# A nanobody against a Cu-Zn superoxide dismutase

The surface this nanobody covers combines a stretch of β-sheet with neighbouring loops. The strands offer exposed backbone, hydrophobic side chains and an arginine, while the loops offer prolines, a methionine, a tyrosine and several polar groups. The target is a Cu-Zn family superoxide dismutase from Novosphingobium, possibly a single domain of it.

Target sequence: MATANLTDGMGKSVGMARVEQTGTVMRLVAEVSGLSTGDHGIHLHTTGKCEAPAFASAGGHLNPSSHQHGSMNPAGPHLGDLPNVAVGADGKGALSFVLTGSAAELAASLLDADGTAVVVHASADDYKTDPSGNSGGRIACGVLNRPA

Starting nanobody: DVQLVESGGGLVQPGGSLRLSCAASGRTLSLLTMGWFRQAPGKEREFVVAIMLRGMAVDAVSLEGRFTISRDNAKNTVYLQINSLRPEDTAVYYCASVEPLPGGSYYSEDSWDYWGQGTLVTVSS

The two are predicted to dock like this:
Amino acid sequence: MATANLTDGMGKSVGMARVEQTGTVMRLVAEVSGLSTGDHGIHLHTTGKCEAPAFASAGGHLNPSSHQHGSMNPAGPHLGDLPNVAVGADGKGALSFVLTGSAAELAASLLDADGTAVVVHASADDYKTDPSGNSGGRIACGVLNRPA
Amino acid sequence: DVQLVESGGGLVQPGGSLRLSCAASGRTLSLLTMGWFRQAPGKEREFVVAIMLRGMAVDAVSLEGRFTISRDNAKNTVYLQINSLRPEDTAVYYCASVEPLPGGSYYSEDSWDYWGQGTLVTVSS
């Protein structure tokens, strides 16, 4: 359905993300490399623009329902909130997350005129603190596009 | 003080499907992170899937989306749906629970507090 090449603020490739369908289930799969060991926040952002080095062009977390951040926040989560990606000592990590919504609903949300960016953060998402889970700066970004 | 009891294991044919159940007592399941692990003969216990608060679910990338977790709060039970079964899926499947923690990780068996006794799934060759 969609893929993103993840690049850091220097333009180095640090992984990829994809949105794929298995049966009726839609999943976001992210695979990263060359990142520091530990948990990193990863989120879907409202604007499909990845202007280095800070990636502020991606805007905030994808949030069509006007929620606060985090699955542990009673007023959350954002649609774009994802669990952390765990990066091992080898600098590699992977996440496979079950997205809420049908293929049609997700295409409408993620591949609209404004697009959607996948953004990896410097620190772990605490799953509760608005607006970003205290996940720190944006260290990698990629725009979700239909496969070429 | 959570007790977890798995059921639904058995012998299945390749390409088939199976649904495992994990009945919980002692705690309300919807307040916990719940997961499934498996242990094939001669291997270490490995992560399969987890469901976090608000129904947020993750699975192991290597399992290619064939394993789905769901929760029935009225029955205080989680399920593991296994599709497109392969001989390498033969394992003892364990249900586990842990208190939701800020920034918590789910892939390591050491991160989980309570475990069931397991249910065996055998996929014929």

Numbering runs sequentially along each chain and follows no antibody scheme. All structures and outcomes here are model predictions, not experimental results.

At the start, the binder's CDR2 reaches from the target loop around S71 to the target strand carrying S96 and V98. Framework residue V61 rests on the same sheet, and CDR3 meets target residues including M72, D126 and K128. Each step makes substitutions in the running best, initially this starting design, and is compared with it.

## Step 1: L101→R

With L101→R, the predicted association with the target improves. This CDR3 position only grazes target M72 and Y127, whether it holds leucine or arginine. Elsewhere, binder V61 gains packing on target A94, while binder M52 loses target Y127. These contacts do not readily explain the gain. The variant becomes the running best.

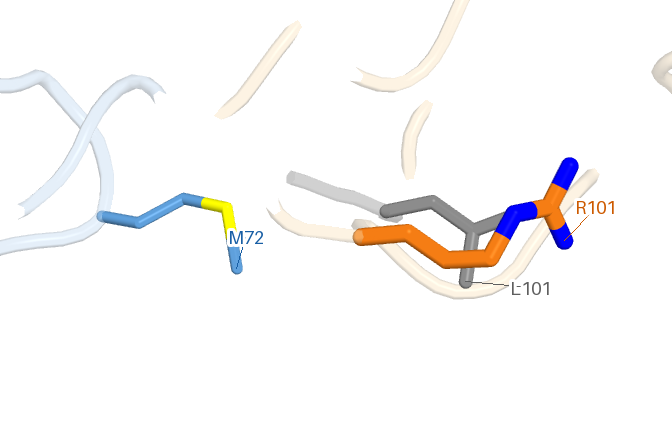
L101→R beside target M72, with the old side chain in gray, the new one in orange and the target in blue. Dashes in these pictures mark polar contacts in a single prediction; some don't hold up in repeat predictions, and the text doesn't count them.

## Step 2: P100→N

Given P100→N, the model expects greatly diminished binding. Both side chains merely brush target M72, but the binder's nearby P102 loses its packing on target D126. Proline restricts the backbone, so it may help by shaping CDR3. P100 stays.

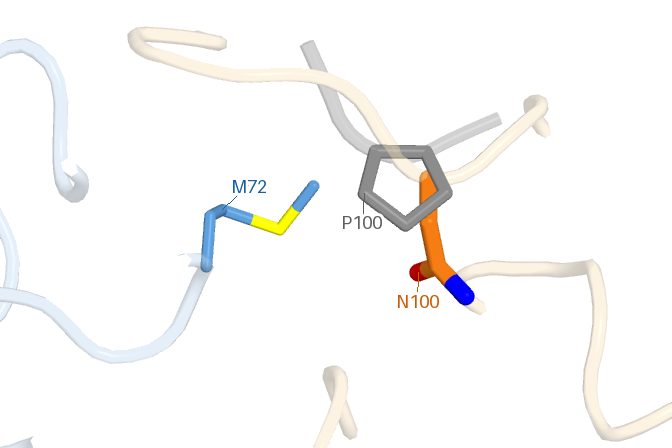
P100→N with target M72.

## Step 3: R54→G/Y107→N

With R54→G/Y107→N introduced, predicted affinity falls. In CDR2, arginine packs on target S71 and hydrogen-bonds to the backbone of target N73 and G76; glycine hardly reaches S71. In CDR3, asparagine gives up the tyrosine's packing on target A86. A backbone hydrogen bond between binder G103 and target D126 also disappears. Neither substitution can be blamed alone, and neither is kept.

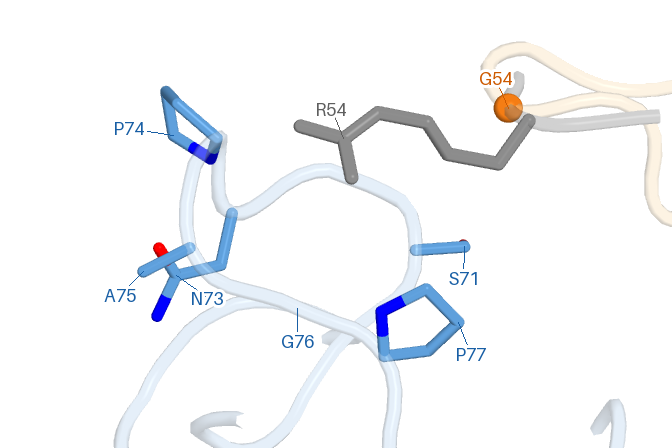
R54→G at the target loop from S71 to P77.

## Step 4: R54→L

In this model, R54→L leaves the binder much worse at binding the target. Leucine packs on target S71 and P77, but its hydrocarbon side chain cannot replace arginine's hydrogen bonds to the loop backbone. Packing alone seems a poor exchange here, and R54 remains.

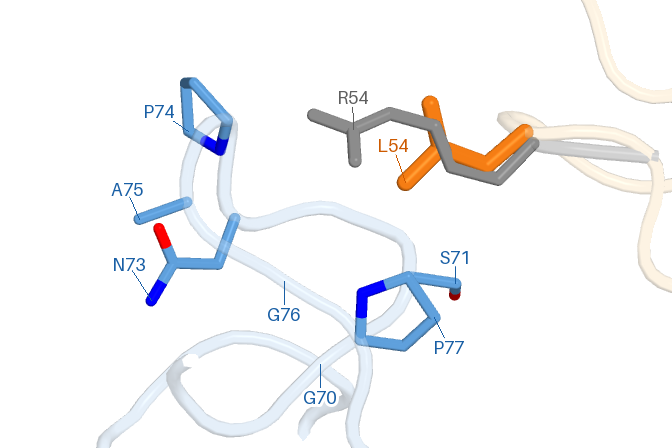
R54→L among target S71, N73, G76 and P77.

## Step 5: P102→F

With P102→F, the modelled association deteriorates sharply. This CDR3 proline nestles against target M72, D126 and K128, whereas phenylalanine retains only D126. The backbone bond from binder G103 to target D126 is lost, although binder G104 finds one to target D39. The larger ring may push the loop out of position, and it is not adopted.

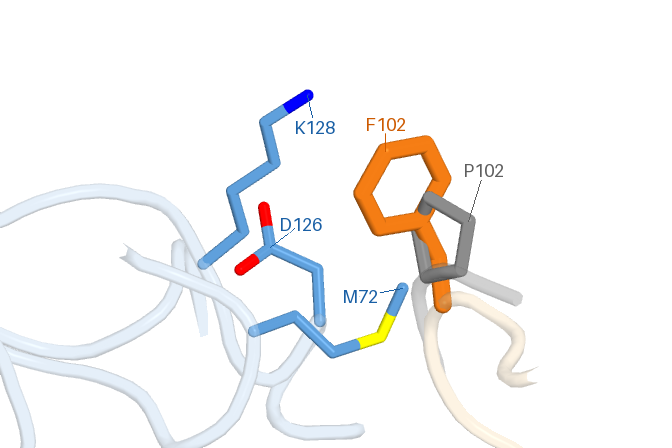
P102→F with target M72, D126 and K128.

## Step 6: P102→Y

Given P102→Y, binding is expected to be diminished. Tyrosine keeps the packing on target M72, D126 and K128 and adds a hydrogen bond to K128, which may explain why it costs less than phenylalanine. Yet both aromatics lose the bond between binder G103 and target D126, and binder V61's contact with target A94. The compact proline stays.

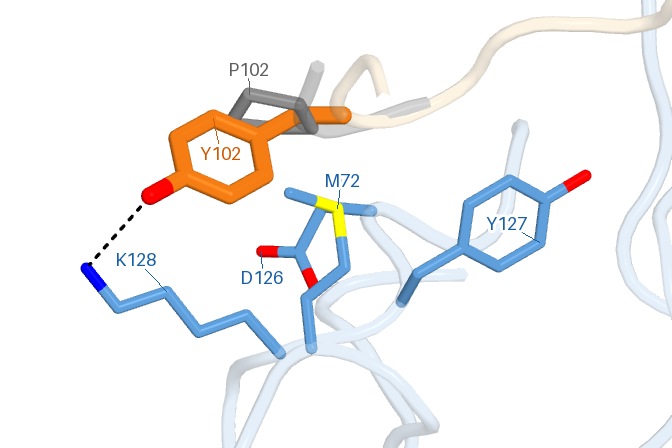
P102→Y with target M72, D126, Y127 and K128.

## Step 7: Y106→P

With Y106→P introduced, predicted affinity holds about steady. In the running best, this CDR3 tyrosine only skims target P83 and N84, and proline makes no lasting contact. Binder G104 and Y107 gain hydrogen bonds to target N84 and S96, respectively, while binder V61 loses target A94. The tyrosine appears dispensable, but the running best is unchanged.

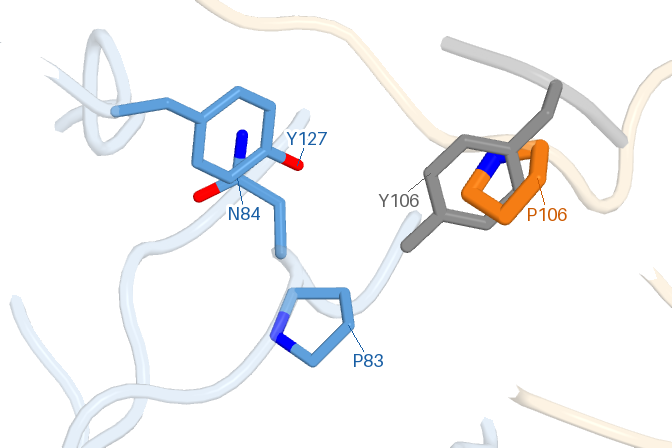
Y106→P near target P83, N84 and Y127.

## Step 8: M52→V

In this model, M52→V makes the nanobody a far poorer binder. The CDR2 methionine packs on target P83; with valine, the binder cannot be placed confidently. A short, branched side chain may fail to reach P83 or may disturb CDR2, but no reliable structure tells us which. M52 is retained.

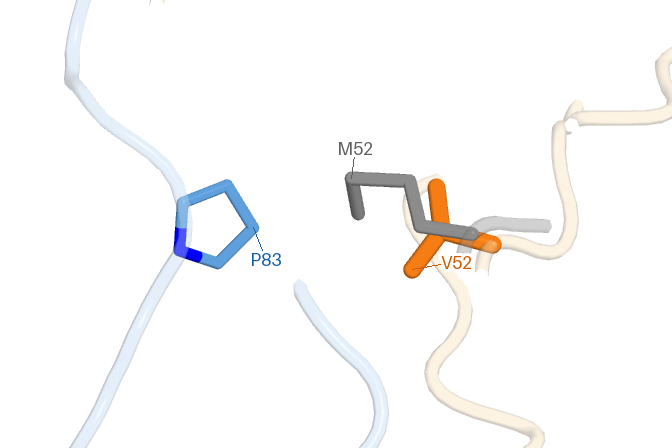
M52→V with target P83.

## Step 9: P100→F

With P100→F, the predicted association weakens. Phenylalanine packs on target M72 and Y127, improving on proline's glancing touch. However, binder M56, V61 and P102 lose contact with target L82, A94 and K128, respectively. A local gain can cost contacts elsewhere. As with asparagine, the result suggests that proline supports the loop's shape, and it is kept.

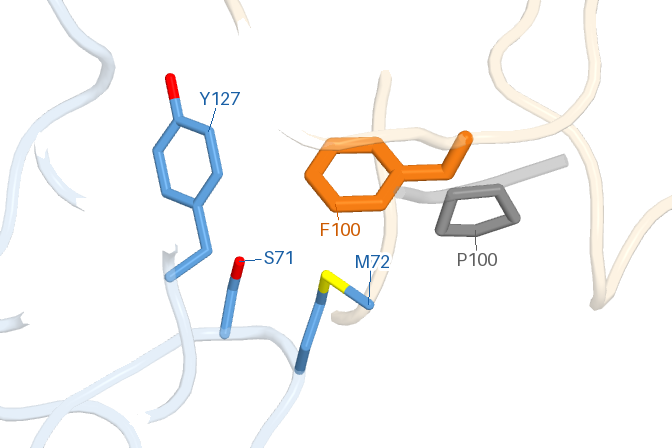
P100→F with target S71, M72 and Y127.

## Step 10: R54→Y

Given R54→Y, the model expects much weaker binding. Tyrosine lies against target S71, M72 and P74, but its hydroxyl does not reproduce arginine's bonds to the backbone of target N73 and G76. This loop seems to suit a long, flexible hydrogen-bond donor better than leucine or an aromatic ring. Arginine stays.

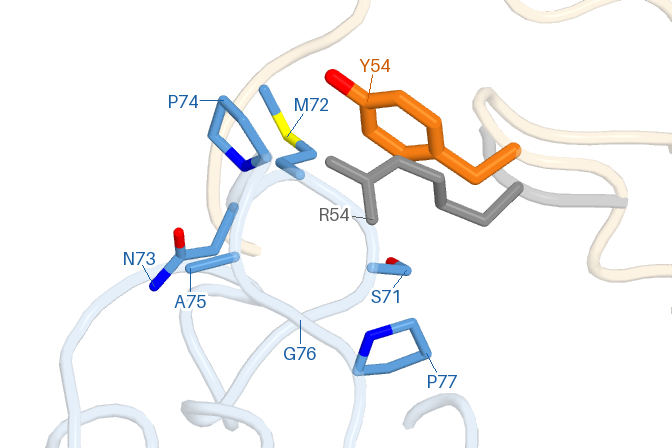
R54→Y against target S71, M72, N73, P74 and G76.

## Step 11: D59→H

With D59→H introduced, computed affinity drops steeply. The CDR2 aspartate forms a salt bridge with target R27 and hydrogen-bonds to target S96 through both side chain and backbone. Histidine keeps the backbone pairing and packs on target V98, but offers R27 only a hydrogen bond and loses the side-chain bond to S96. Binder A57 and V58 also lose packing on that strand. The negative charge probably matters, and D59 is retained.

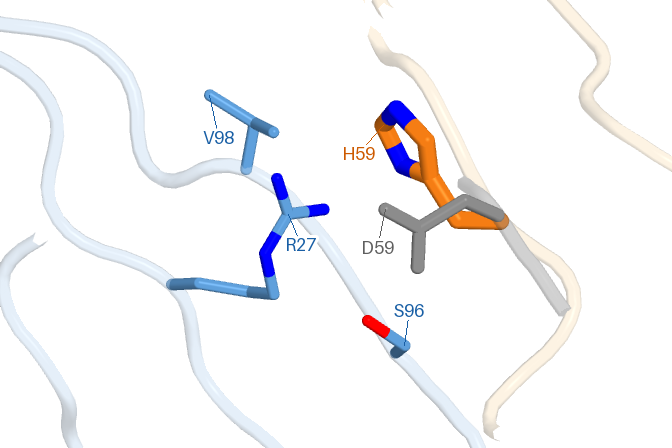
D59→H with target R27, S96 and V98.

## Step 12: A57→V/V58→T

In this model, A57→V/V58→T leaves the binder better at binding the target. V57 preserves alanine's backbone pairing and packing with target V98. T58 still touches target P83, but trades packing on target F97 for a hydrogen bond to the backbone of target S96. Binder M56 gains target P77 and D81, and binder M52 regains target Y127.

Valine and threonine both favor extended backbone, which plausibly suits pairing with a strand, and threonine adds a hydroxyl. The credit cannot be divided between them. Both join R101 in the new running best.

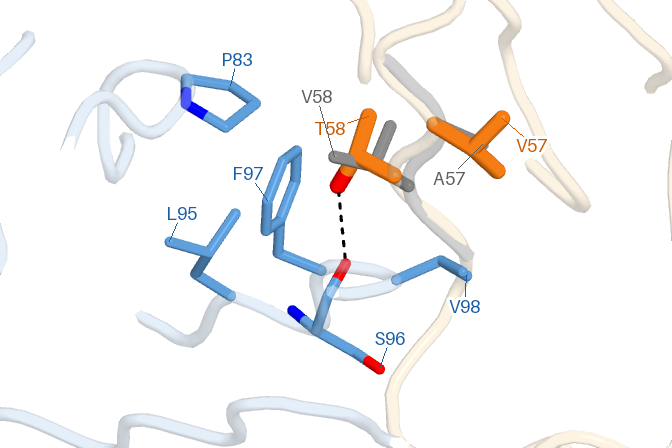
A57→V/V58→T alongside target P83 and the strand from L95 to V98.

## Step 13: T58→E

With T58→E, the predicted association deteriorates badly, and the binder's placement becomes uncertain. Threonine fits against target P83 while bonding to the target's S96 backbone. Glutamate is longer and charged, and is probably hard to accommodate in a space that accepts valine or threonine. T58 stays.

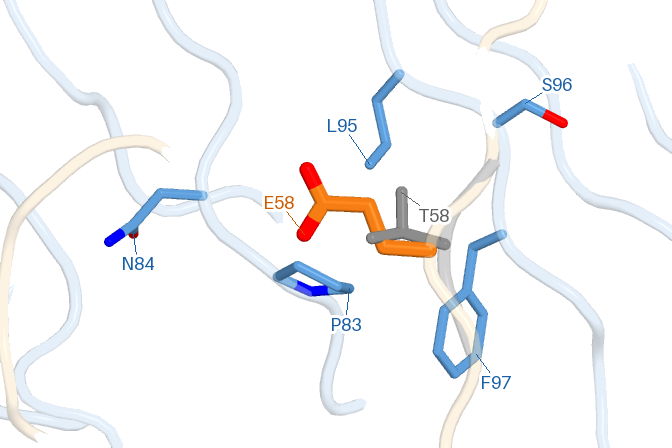
T58→E laid onto the earlier design's pose, with target P83, S96 and F97.

## Step 14: R54→F/M56→H

Given R54→F/M56→H, expected binding is greatly diminished, with no trustworthy arrangement of the complex. In the running best, R54 now packs on target S71, P74 and P77 without its earlier hydrogen bonds, so those bonds may not be its whole contribution. M56 lies against target S71, P77, D81, L82 and F97. Rigid rings may fit less well than these flexible chains, but the two effects cannot be separated. Neither substitution is carried forward.

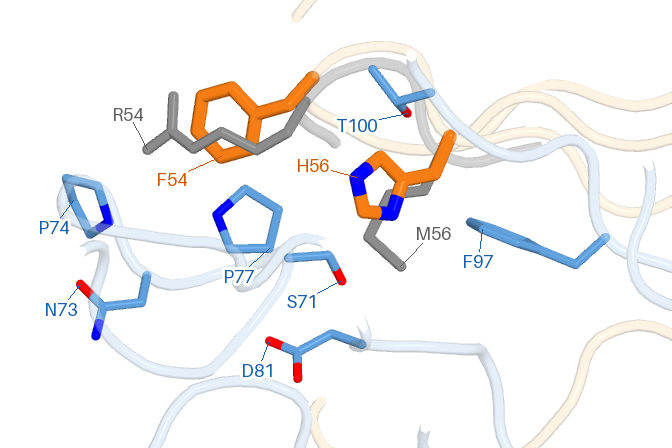
R54→F/M56→H near target S71, P74, P77, D81 and F97.

## Step 15: D59→K

With D59→K introduced, predicted affinity plummets, and the model settles on no reliable binding position. Lysine removes the salt-bridge partner of target R27 and substitutes a like charge. Together with the histidine result, this points to a need for an acid here. D59 remains.

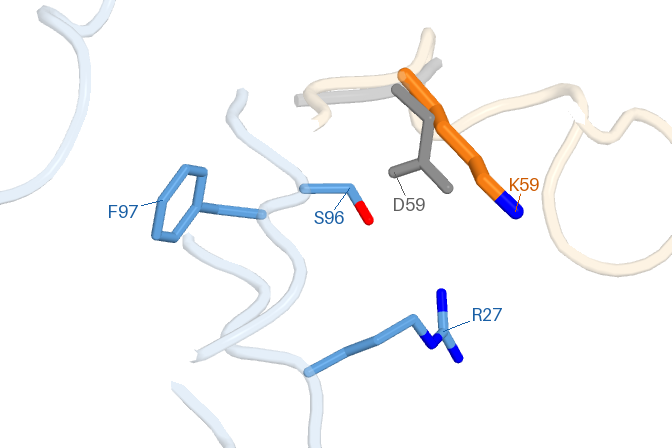
D59→K with target R27, S96 and F97.

## Step 16: G104→E

In this model, G104→E leaves the binder worse at binding. The CDR3 glycine hydrogen-bonds through its backbone to target N84 and Y127. Glutamate keeps the Y127 bond and packs on that residue, but loses N84. Binder S105 and Y107 also lose their bonds to target D39 and N84, respectively. Glycine may permit a loop conformation that a side chain hinders, and it is kept.

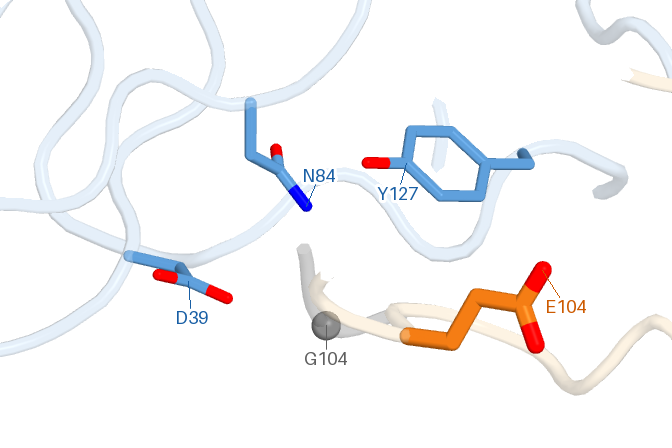
G104→E with target D39, N84 and Y127.

## Step 17: M56→W

With M56→W, the modelled association seems to hold. Tryptophan covers the same target patch as methionine and adds P83. Meanwhile binder M52 loses target P83 and Y127, and binder L53 loses target S71. The site evidently has room for a large ring, but its gain may be offset by its neighbours' losses. The running best keeps methionine.

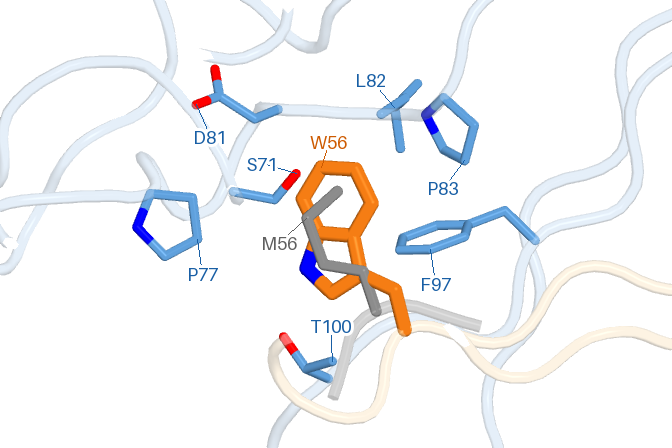
M56→W against target S71, P77, D81, L82, P83 and F97.

## Step 18: D59→S/R101→Y

Given D59→S/R101→Y, the model expects far weaker binding and cannot position the binder with confidence. Serine cannot form a salt bridge with target R27, while tyrosine replaces an arginine that only grazes target M72 and Y127. The other substitutions at position 59 make the lost acid the likelier cause, though this pair cannot prove it. Both are discarded.

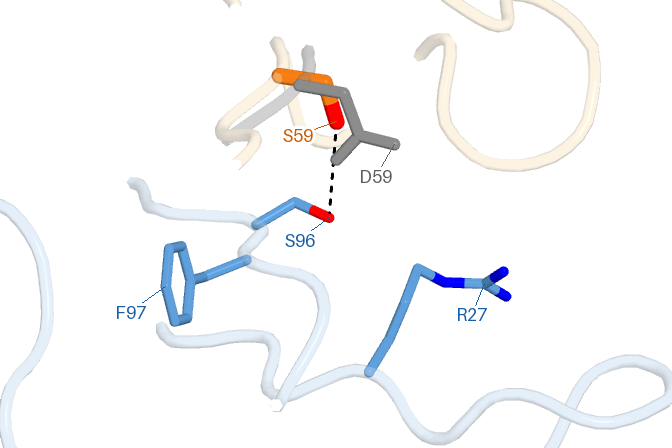
D59→S with target R27, S96 and F97.

## The resulting design

The best design overall carries A57→V/V58→T/L101→R. It is predicted to bind far better than the starting nanobody, and its modelled interface is moderately confident.

Final sequence: DVQLVESGGGLVQPGGSLRLSCAASGRTLSLLTMGWFRQAPGKEREFVVAIMLRGMVTDAVSLEGRFTISRDNAKNTVYLQINSLRPEDTAVYYCASVEPRPGGSYYSEDSWDYWGQGTLVTVSS

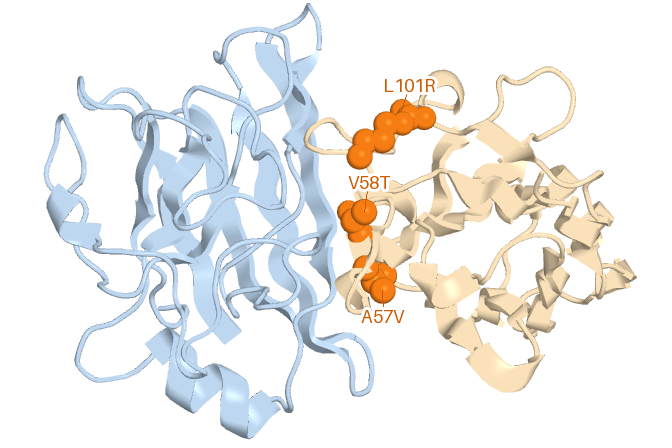
The final complex, with the target in pale blue, the binder in pale orange and the side chains that differ from the start as orange spheres.

## What this target wants

Along the target's sheet, the predictions favor a CDR2 that pairs backbone with S96 and V98, with an acid at binder position 59 facing target R27. Small β-branched residues suit binder positions 57 and 58, with valine and threonine favored as a pair. Neutral or positive replacements at 59 and glutamate at 58 are best avoided.

At the target loops, the predictions favor methionine at binder position 52 against target P83, and arginine at 54 over leucine or tyrosine. Binder position 56 takes a sizeable hydrophobic side chain, either methionine or tryptophan, against target P77, L82 and F97.

In CDR3, they favor prolines at 100 and 102 and glycine at 104, probably to present the backbone to target N84, D126 and Y127. Arginine is preferred to leucine at 101 for reasons the contacts leave unclear, and 106 tolerates proline. Avoid added bulk at 100, 102 and 104, where even new contacts come with losses elsewhere and weaker predicted binding.